An antibody Fv against a MoaD/ThiS family protein

How does an antibody hold a surface that is partly greasy, partly charged and partly bare backbone? The MoaD/ThiS family protein from Anaerolinea thermolimosa poses this problem. Aromatic rings on its strands lie among basic side chains, next to a glycine-rich tail with few side chains to grip.

Target sequence: MRNWDEARSLTGLSCLITMVSIMEINLYATLRSLVGQKKLELAWQPDLTLRGLLTRLTESYPSLQGKILDGDGSIVSHVRVFVNGRDAVFLPEGLDAQIAPGDKIDIFPPIGGGE

Starting Fv: VH: QVQLVQSGAEVKKPGSSVKVSCKASGGSSDKLGISWVRQAPGQGLEWMGWIIISLGIINYAQKFQGRVIITADESSNTAYMELNSLKSEDTAVYYCAKQEDPDDDDDDFSVYVVLLIWGQGTMVTVSS VL: DIVLTQTPLSLPVSLGDQASISCRSSQSLLLSDGNNSLHWYLQKPGQSPKLLIYKASSRASGVPDRFSGSGSGTDFTLKISRVEAEDLGVYFCSQVSGDYYFTFGAGTKLELK

Predicted structure:
Amino acid sequence: MRNWDEARSLTGLSCLITMVSIMEINLYATLRSLVGQKKLELAWQPDLTLRGLLTRLTESYPSLQGKILDGDGSIVSHVRVFVNGRDAVFLPEGLDAQIAPGDKIDIFPPIGGGE
Amino acid sequence: QVQLVQSGAEVKKPGSSVKVSCKASGGSSDKLGISWVRQAPGQGLEWMGWIIISLGIINYAQKFQGRVIITADESSNTAYMELNSLKSEDTAVYYCAKQEDPDDDDDDFSVYVVLLIWGQGTMVTVSS
Amino acid sequence: DIVLTQTPLSLPVSLGDQASISCRSSQSLLLSDGNNSLHWYLQKPGQSPKLLIYKASSRASGVPDRFSGSGSGTDFTLKISRVEAEDLGVYFCSQVSGDYYFTFGAGTKLELK
Repeated sequence: MRNWDEARSLTGLSCLITMVSIMEINLYATLRSLVGQKKLELAWQPDLTLRGLLTRLTESYPSLQGKILDGDGSIVSHVRVFVNGRDAVFLPEGLDAQIAPGDKIDIFPPIGGGE
Repeated sequence: QVQLVQSGAEVKKPGSSVKVSCKASGGSSDKLGISWVRQAPGQGLEWMGWIIISLGIINYAQKFQGRVIITADESSNTAYMELNSLKSEDTAVYYCAKQEDPDDDDDDFSVYVVLLIWGQGTMVTVSS
Repeated sequence: DIVLTQTPLSLPVSLGDQASISCRSSQSLLLSDGNNSLHWYLQKPGQSPKLLIYKASSRASGVPDRFSGSGSGTDFTLKISRVEAEDLGVYFCSQVSGDYYFTFGAGTKLELK
């Protein structure tokens, strides 16, 4: 690895570079058709919440407007959001849950009436 | 053809836990998923949850959230259901069932999923 | 949660009778492609349930044509044109729409008089 002085000089720059982590968000069923792809990518940032992630997702992919978050910023009825395989509804912090760069996000649309 | 073989019958005391296994053989177990359904003696069918093994996604029925843990071992094509804090009303036959869409070969999900292939059932008796 | 209400809960028959079982859903099960997300299972005594009818009216592989399903939206019917001994057991309707939860009707026991 680098020597101590070199590591200090590059640590500040390396921290800025390494803070840009790309998250993958998996879409299913009709959400894939709305966007035209199975996986979406977003840059992770410190203090990213699930609400913040979903908000940026719908801003980056306009066809998802109103399909994941409703006007109140809540998850649309019968849409299912899983964080590391767990339903977001049952996370202790809910939509305020902190999202780590390695977290796996899976989003399912409603079945039936939500089409 | 997929077959589901479950672990043997168990007798448990109230307050304890049970873990039932469901081994899939003869096909892909990683596509649509496996559901757990129970049936109390003389009663109807009650869905408990499903797992999509290859994706690590787990969906629990709200009634069982916090008491049931559904897991899988992909290397052995085995799903597990653990029910905690057992009570006498948990006495039932516990089934695993393979989720399929008879008309669609979608790789990972369908809105017409049915429980096509069922395990033989595992009787769990909770008594003092 | 979507509730499925089956009637009757018990249906005594003689062999050769026509039988009819109703399933009513608390919400419409009709999807935008025109199919209904309503399925029927038969559980024979001592056996695991088996798929009988899917999408309200489609017979599963190996199911005799004396079984037919009909209905749309909230009201569904399973009919057996001529009951045979092998048809005895409990019939369940089921659905998986909404929140990706499977729900079942309470069951209808088809039994000899």

All structures and outcomes here are computed, with a model's assessment of the interface standing in for a binding measurement. Antibody residues carry HC (heavy chain) or LC (light chain), and unlabelled residues belong to the target. Numbering runs sequentially along each chain.

At the start, CDR-H2 lies against the strand residues Y28, F82, D106 and F108, while CDR-H3 reaches Y28, R32, F108 and I111. CDR-L3 meets H78, R80, F108 and the beginning of the tail, and CDR-L1 follows the tail toward E115. Each variant is built on, and compared with, the best design so far, called the reference.

Variant 1. The replacements are HC F109N and LC S97L. HC F109 packs against F108, and LC S97 only grazes I111. Predicted affinity falls. HC N109 merely brushes A29 and R32, and LC L97 brushes H78. HC D108 leaves Y28 and HC V111 leaves I111, although HC W50 now meets F82 and HC D108 forms a salt bridge with K38. The new contacts apparently cannot make up for the lost nonpolar packing.

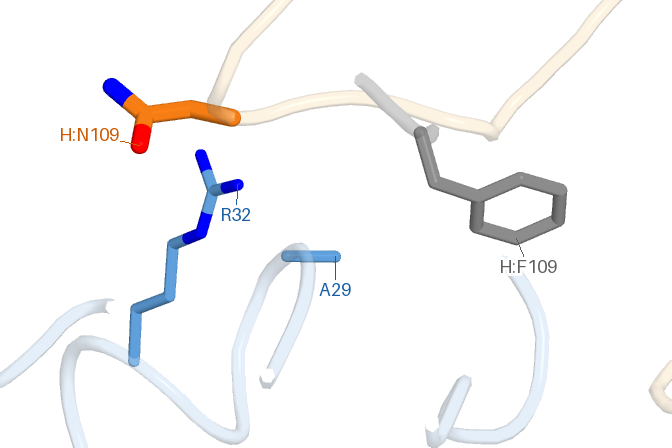
HC F109N near A29 and R32, with the old binder laid onto the new pose; close-ups show old side chains in gray, new ones in orange and target residues in blue. Each close-up shows one of several predicted models, with close polar atoms joined by dashes; the description keeps to bonds found in a majority of the models.

Variant 2. HC L55F is paired with LC Y100I. HC L55 rests on Y28 and hydrogen-bonds to K104 through backbone. LC Y100 packs against R80, F108, P109 and I111, and hydrogen-bonds to the P109 backbone. The result is a large predicted loss, and the model cannot place the antibody reliably. Isoleucine lacks tyrosine's flat ring and hydroxyl, a plausible cause, though the bulkier HC F55 may contribute.

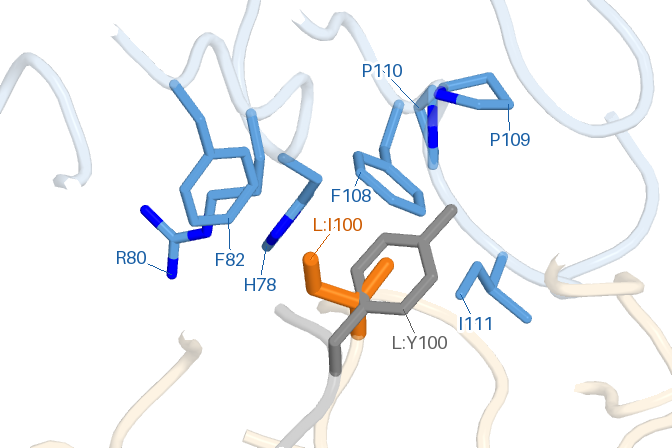
LC Y100I with H78, R80, F82, F108 and P109 to I111.

Variant 3. LC G98M and LC Y101F both alter CDR-L3. LC G98 is in marginal contact with H78, P110 and I111, as LC Y101 is with R80. By the model, this variant is more likely to bind, and it becomes the reference. LC M98 packs on H78 and P110 and makes a backbone-to-backbone hydrogen bond with I111, while LC F101 settles against R80. LC S32 and LC D33 gain hydrogen bonds to the G112 backbone, and HC D107 pairs with K38, though HC D108 leaves Y28. Filling the space beside H78 may help hold the tail, but the two replacements share the credit.

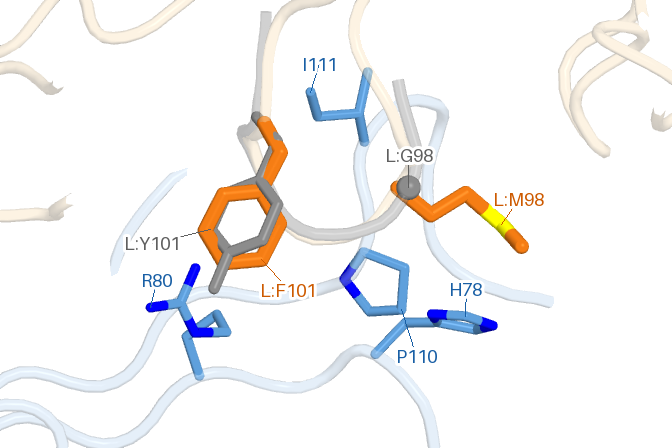
LC G98M and LC Y101F with H78, R80, P110 and I111.

Variant 4. HC V113N changes a residue at the edge of I111, and LC L31M changes one packed against I111 and G112. Predicted affinity is lower. HC N113 makes no lasting contact, LC M31 keeps only I111, and LC D33 loses its packing and backbone bond with G112. The more flexible methionine may support the tail less well than leucine, or the valine may be missed.

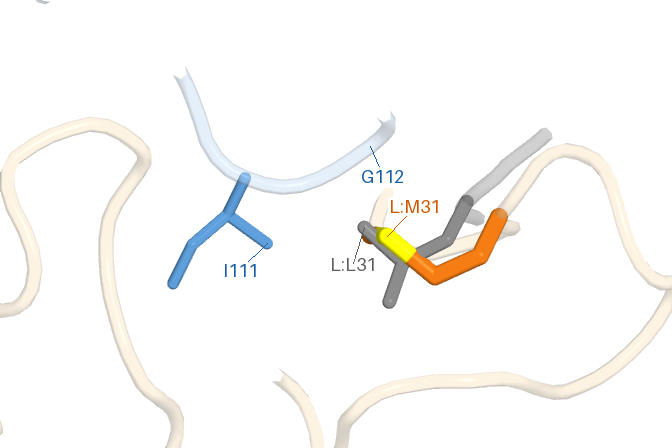
LC L31M with I111 and G112, the old binder laid onto the new pose.

Variant 5. LC D99S accompanies LC Y100I. LC D99 packs on and hydrogen-bonds to H78, with a backbone hydrogen bond to R80. LC Y100 lies against R80, F108 and I111 and bonds to the P109 backbone. Predicted affinity falls steeply, and no dependable pose emerges. The replacement shared with variant 2 points toward the tyrosine, although removing an acid beside H78 and R80 could also be costly.

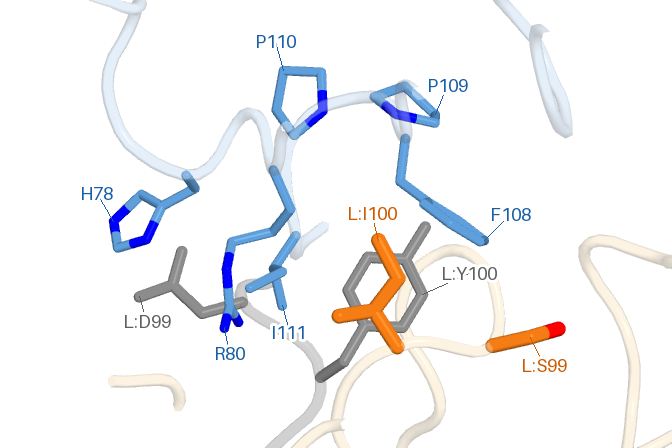
LC Y100I and LC D99S with H78, R80, F108 and P109 to I111.

Variant 6. In CDR-H2, HC G56R comes with HC I58P. HC G56 skims G85, and HC I58 pairs backbone to backbone with the same residue. The model finds this variant far less likely to bind and gives no trustworthy complex. Proline has no amide hydrogen to donate and restricts the backbone, so it could disrupt the G85 pairing. Arginine in place of glycine might also crowd the loop.

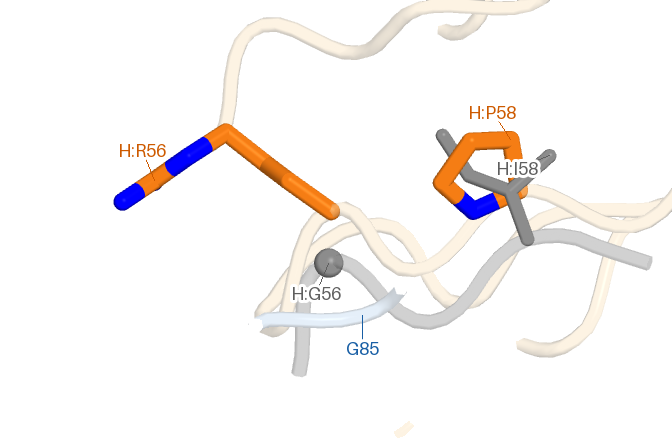
HC I58P and HC G56R beside G85, the variant laid onto the earlier design's pose.

Variant 7. CDR-L3 receives LC V96S, LC S97F, LC M98G and LC F101V. LC V96 packs on I111, which LC S97 just reaches. LC M98 holds H78, P110 and the I111 backbone, and LC F101 leans on R80. A large predicted loss follows, with a shifted pose. LC F97 packs on I111, but the other new residues make only glancing contacts. HC D108 regains Y28, while LC D33 releases G112 and HC D107 releases K38. Shrinking three packed side chains probably costs more than the new ring repays.

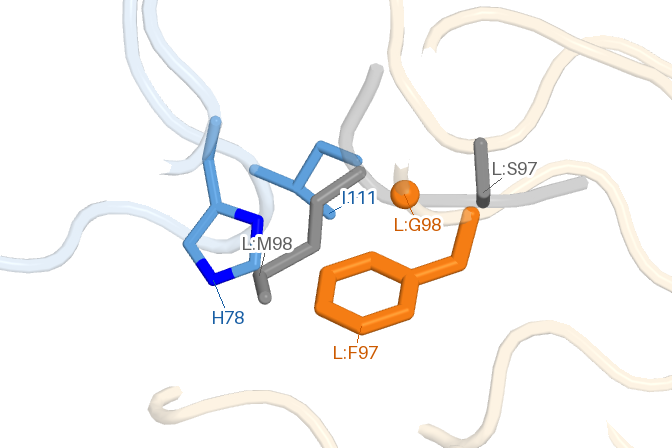
LC M98G and LC S97F with H78 and I111, the old binder laid onto the new pose.

Variant 8. HC I57F is combined with LC S97I. HC I57 sits against F82, D106 and F108, whereas LC S97 has only its light contact with I111. Predicted affinity is much lower, and the pose is too uncertain to read. A phenyl ring may be too large for the space on the strands, though the branched LC I97 could instead disturb CDR-L3.

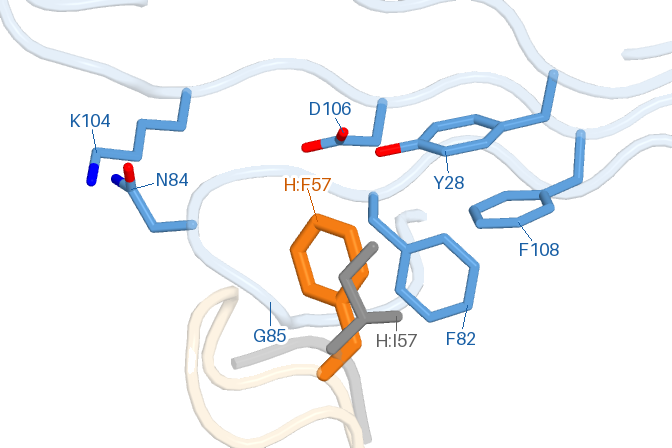
HC I57F with Y28, F82, N84, G85, K104, D106 and F108.

Variant 9. LC S97N and LC Y100F replace the serine at the fringe of I111 and the tyrosine that spans R80, F108, I111 and the P109 backbone. Predicted affinity drops sharply, leaving no reliable pose. Phenylalanine keeps the ring and removes only the hydroxyl, which suggests that the bond to P109 matters. However, every variant that alters LC S97 so far is also a predicted loss, so the cause remains ambiguous.

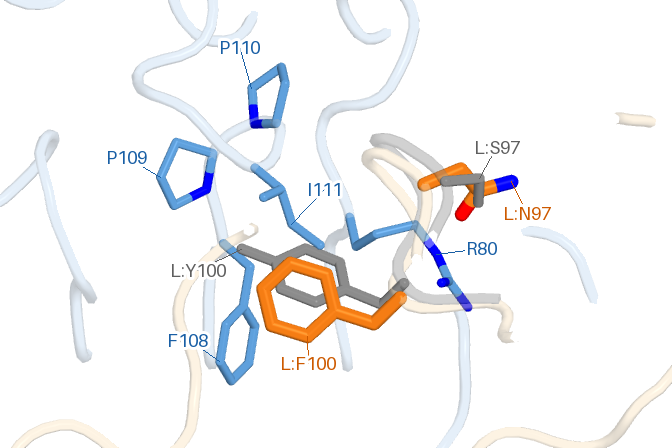
LC Y100F and LC S97N with R80, F108 and P109 to I111, the variant laid onto the earlier design's pose.

Variant 10. HC F109M replaces a ring resting on Y28 and F108, and LC D99P replaces the acid bonded to H78 and, through backbone, to R80. This variant is much less likely to bind, by the model, and its pose moves. HC M109 keeps both aromatic partners. LC P99 packs on R80, F82 and F108 but loses the aspartate's hydrogen bonds. HC N59 gains F82 and LC M98 packs on I111, yet the CDR-L1 bonds to G112 and the HC D107 salt bridge disappear. Proline may reshape CDR-L3 and pull the light chain out of register with the tail.

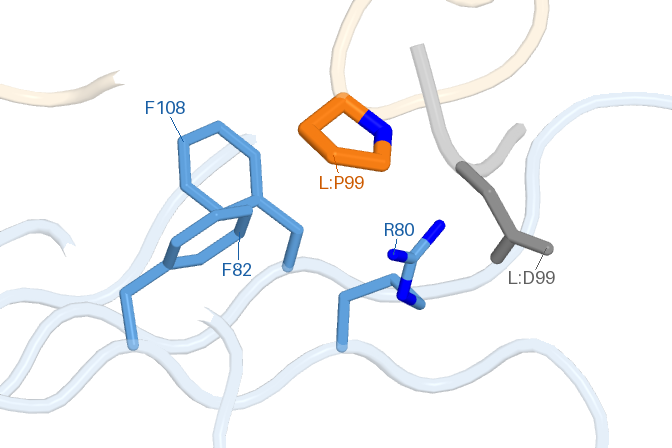
LC D99P with R80, F82 and F108, the old binder laid onto the new pose.

Variant 11. The replacements are HC K31R, HC V113A, LC M98D and LC F101R. HC K31 has no regular partner and HC V113 grazes I111. LC M98 engages H78, P110 and I111, and LC F101 packs on R80. The predicted loss is large. Neither new heavy-chain residue makes a stable contact. LC D98 keeps H78 and the I111 backbone bond but loses P110, LC R101 brings a positive charge close to R80, and LC D33 lets go of G112. Charge repulsion and poorer packing are both likely contributors.

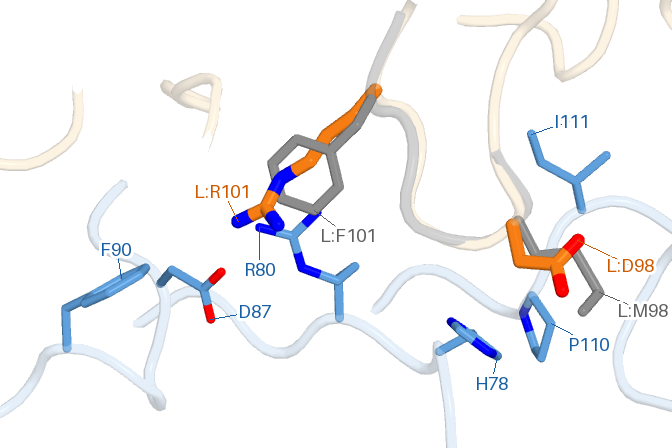
LC M98D and LC F101R with H78, R80, D87, F90, P110 and I111.

Variant 12. HC G56N is made alongside LC S32Y. HC G56 lightly contacts G85, while LC S32 bonds to the G112 backbone and packs on E115. Predicted affinity rises, making this the new reference. LC Y32 lies along G113, G114 and E115, and HC N56 only skims N84 and G85. Glycines leave the backbone exposed, so a flat ring can cover it closely. That seems the likelier source of the gain, though it is not isolated. The gain comes despite losing the serine's hydrogen bond and the salt bridge between HC D107 and K38.

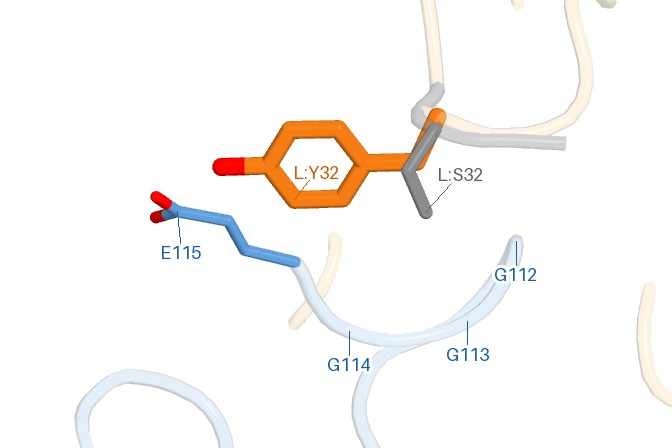
LC S32Y with G112, G113, G114 and E115.

Variant 13. HC I57V, HC I58R, HC S110V and LC F101Y enter together. HC I57 packs on F82, D106 and F108, HC I58 pairs with the G85 backbone, HC S110 has no consistent contact, and LC F101 rests on R80. The outcome is a predicted gain, and all four are carried forward. HC V57 keeps the same partners. HC R58 retains the backbone pairing, packs on G85 and bonds to the N84 backbone. HC V110 covers Y28 and F108 as HC F109 leaves F108. LC Y101 adds a hydrogen bond to R80, and HC D108 pairs with K38. Adding hydrogen bonds while keeping the aromatic patch covered plausibly explains the result, without singling out one replacement.

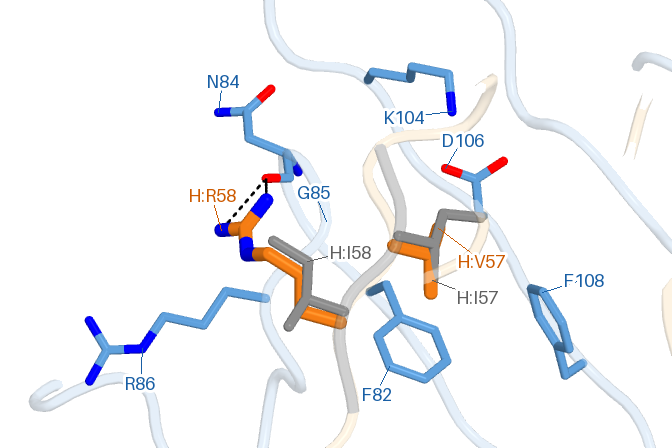
HC I57V and HC I58R with F82, N84 to R86, K104, D106 and F108.

Variant 14. This variant carries HC R58P, HC V111T, LC Y32R and LC S97A. HC R58 engages N84 and G85, and LC Y32 covers G113 to E115. HC V111 packs on I111, which LC S97 brushes. Predicted affinity is far lower, with no credible pose. As in variant 6, proline at HC 58 may break the backbone pairing, but the tail also loses its covering ring and gains a more polar neighbour.

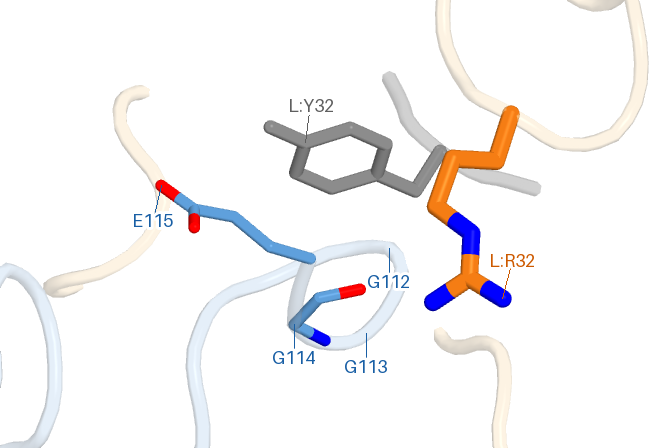
LC Y32R with G112 to E115, the variant laid onto the earlier design's pose.

Variant 15. HC V57I, HC R58I and LC Y32S restore starting residues, and LC Y101H joins them. In the reference, HC V57 meets F82, D106 and F108, HC R58 holds N84 and G85, LC Y32 lines G113 to E115, and LC Y101 packs on and bonds to R80. The model predicts a large loss. HC I57 keeps its partners, but HC I58 retains only the G85 backbone bond, and LC H101 hardly reaches R80. LC S32 bonds to the G112 and G114 backbone. LC D33 loses G112 and LC Y100 loses its P109 packing, while HC F109 regains Y28 and F108. Serine's hydrogen bonds apparently cannot offset the contacts lost across these sites.

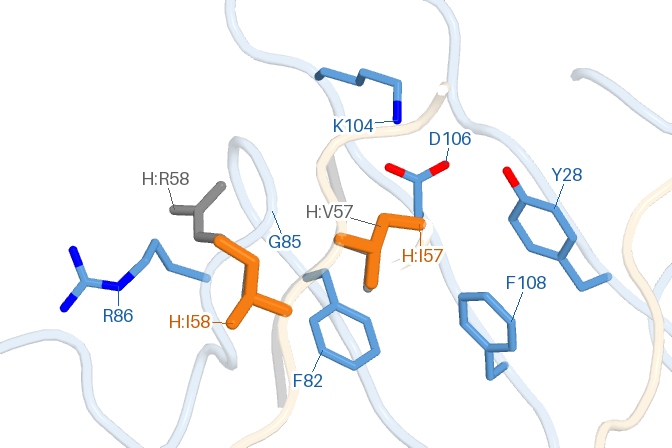
HC V57I and HC R58I with Y28, F82, G85, R86, K104, D106 and F108.

Variant 16. HC R58I is paired with LC Y100M. HC R58 bonds to the N84 and G85 backbone. LC Y100 packs on R80, F108, P109 and I111 and bonds to the P109 backbone. Predicted affinity falls a long way, and the model settles on no pose. Earlier references dock with HC I58, so suspicion rests mainly on LC M100, which offers neither ring nor hydroxyl.

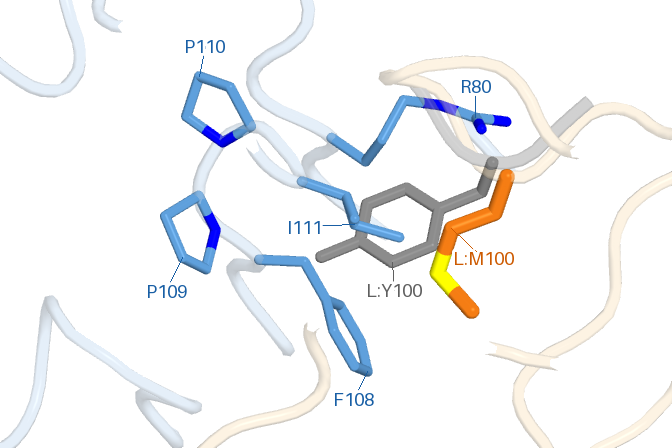
LC Y100M with R80, F108 and P109 to I111.

The best design overall is variant 13, with a confidently modelled interface and a predicted affinity far above the starting design's. It carries HC G56N, HC I57V, HC I58R, HC S110V, LC S32Y and LC G98M, with LC 101 back at its original tyrosine.

Final Fv: VH: QVQLVQSGAEVKKPGSSVKVSCKASGGSSDKLGISWVRQAPGQGLEWMGWIIISLNVRNYAQKFQGRVIITADESSNTAYMELNSLKSEDTAVYYCAKQEDPDDDDDDFVVYVVLLIWGQGTMVTVSS VL: DIVLTQTPLSLPVSLGDQASISCRSSQSLLLYDGNNSLHWYLQKPGQSPKLLIYKASSRASGVPDRFSGSGSGTDFTLKISRVEAEDLGVYFCSQVSMDYYFTFGAGTKLELK

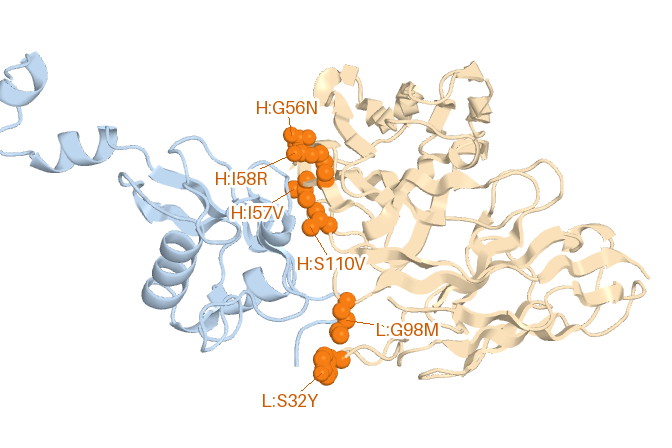
The whole final complex, with the target in pale blue, the binder in pale orange and side chains that differ from the start as orange spheres.

What does this target want? Because the replacements come in groups, these preferences are inferences. On the strands, the predictions favor aliphatic side chains against the aromatic rings: HC L55 on Y28, valine or isoleucine at HC 57 on F82 and F108, and HC V110 on Y28 and F108. They favor an HC 58 that pairs with the G85 backbone, with arginine also reaching N84. Around R80 they favor tyrosine at LC 100, an uncharged six-membered ring at LC 101 and aspartate at LC 99, while HC D108 supplies an acid for R32 and K38.

Along the tail, the predictions favor methionine at LC 98 against H78 and P110, nonpolar cover for I111 from HC V111, LC L31 and LC V96, and tyrosine at LC 32 over the glycines. The backbone bond between LC D33 and G112 appears worth preserving, since each posed variant that loses it is a predicted loss. The changes to avoid, by the model, are any of the tested replacements of LC Y100, proline at HC 58 or LC 99, phenylalanine at HC 55 or HC 57, and a positive charge at LC 101 facing R80.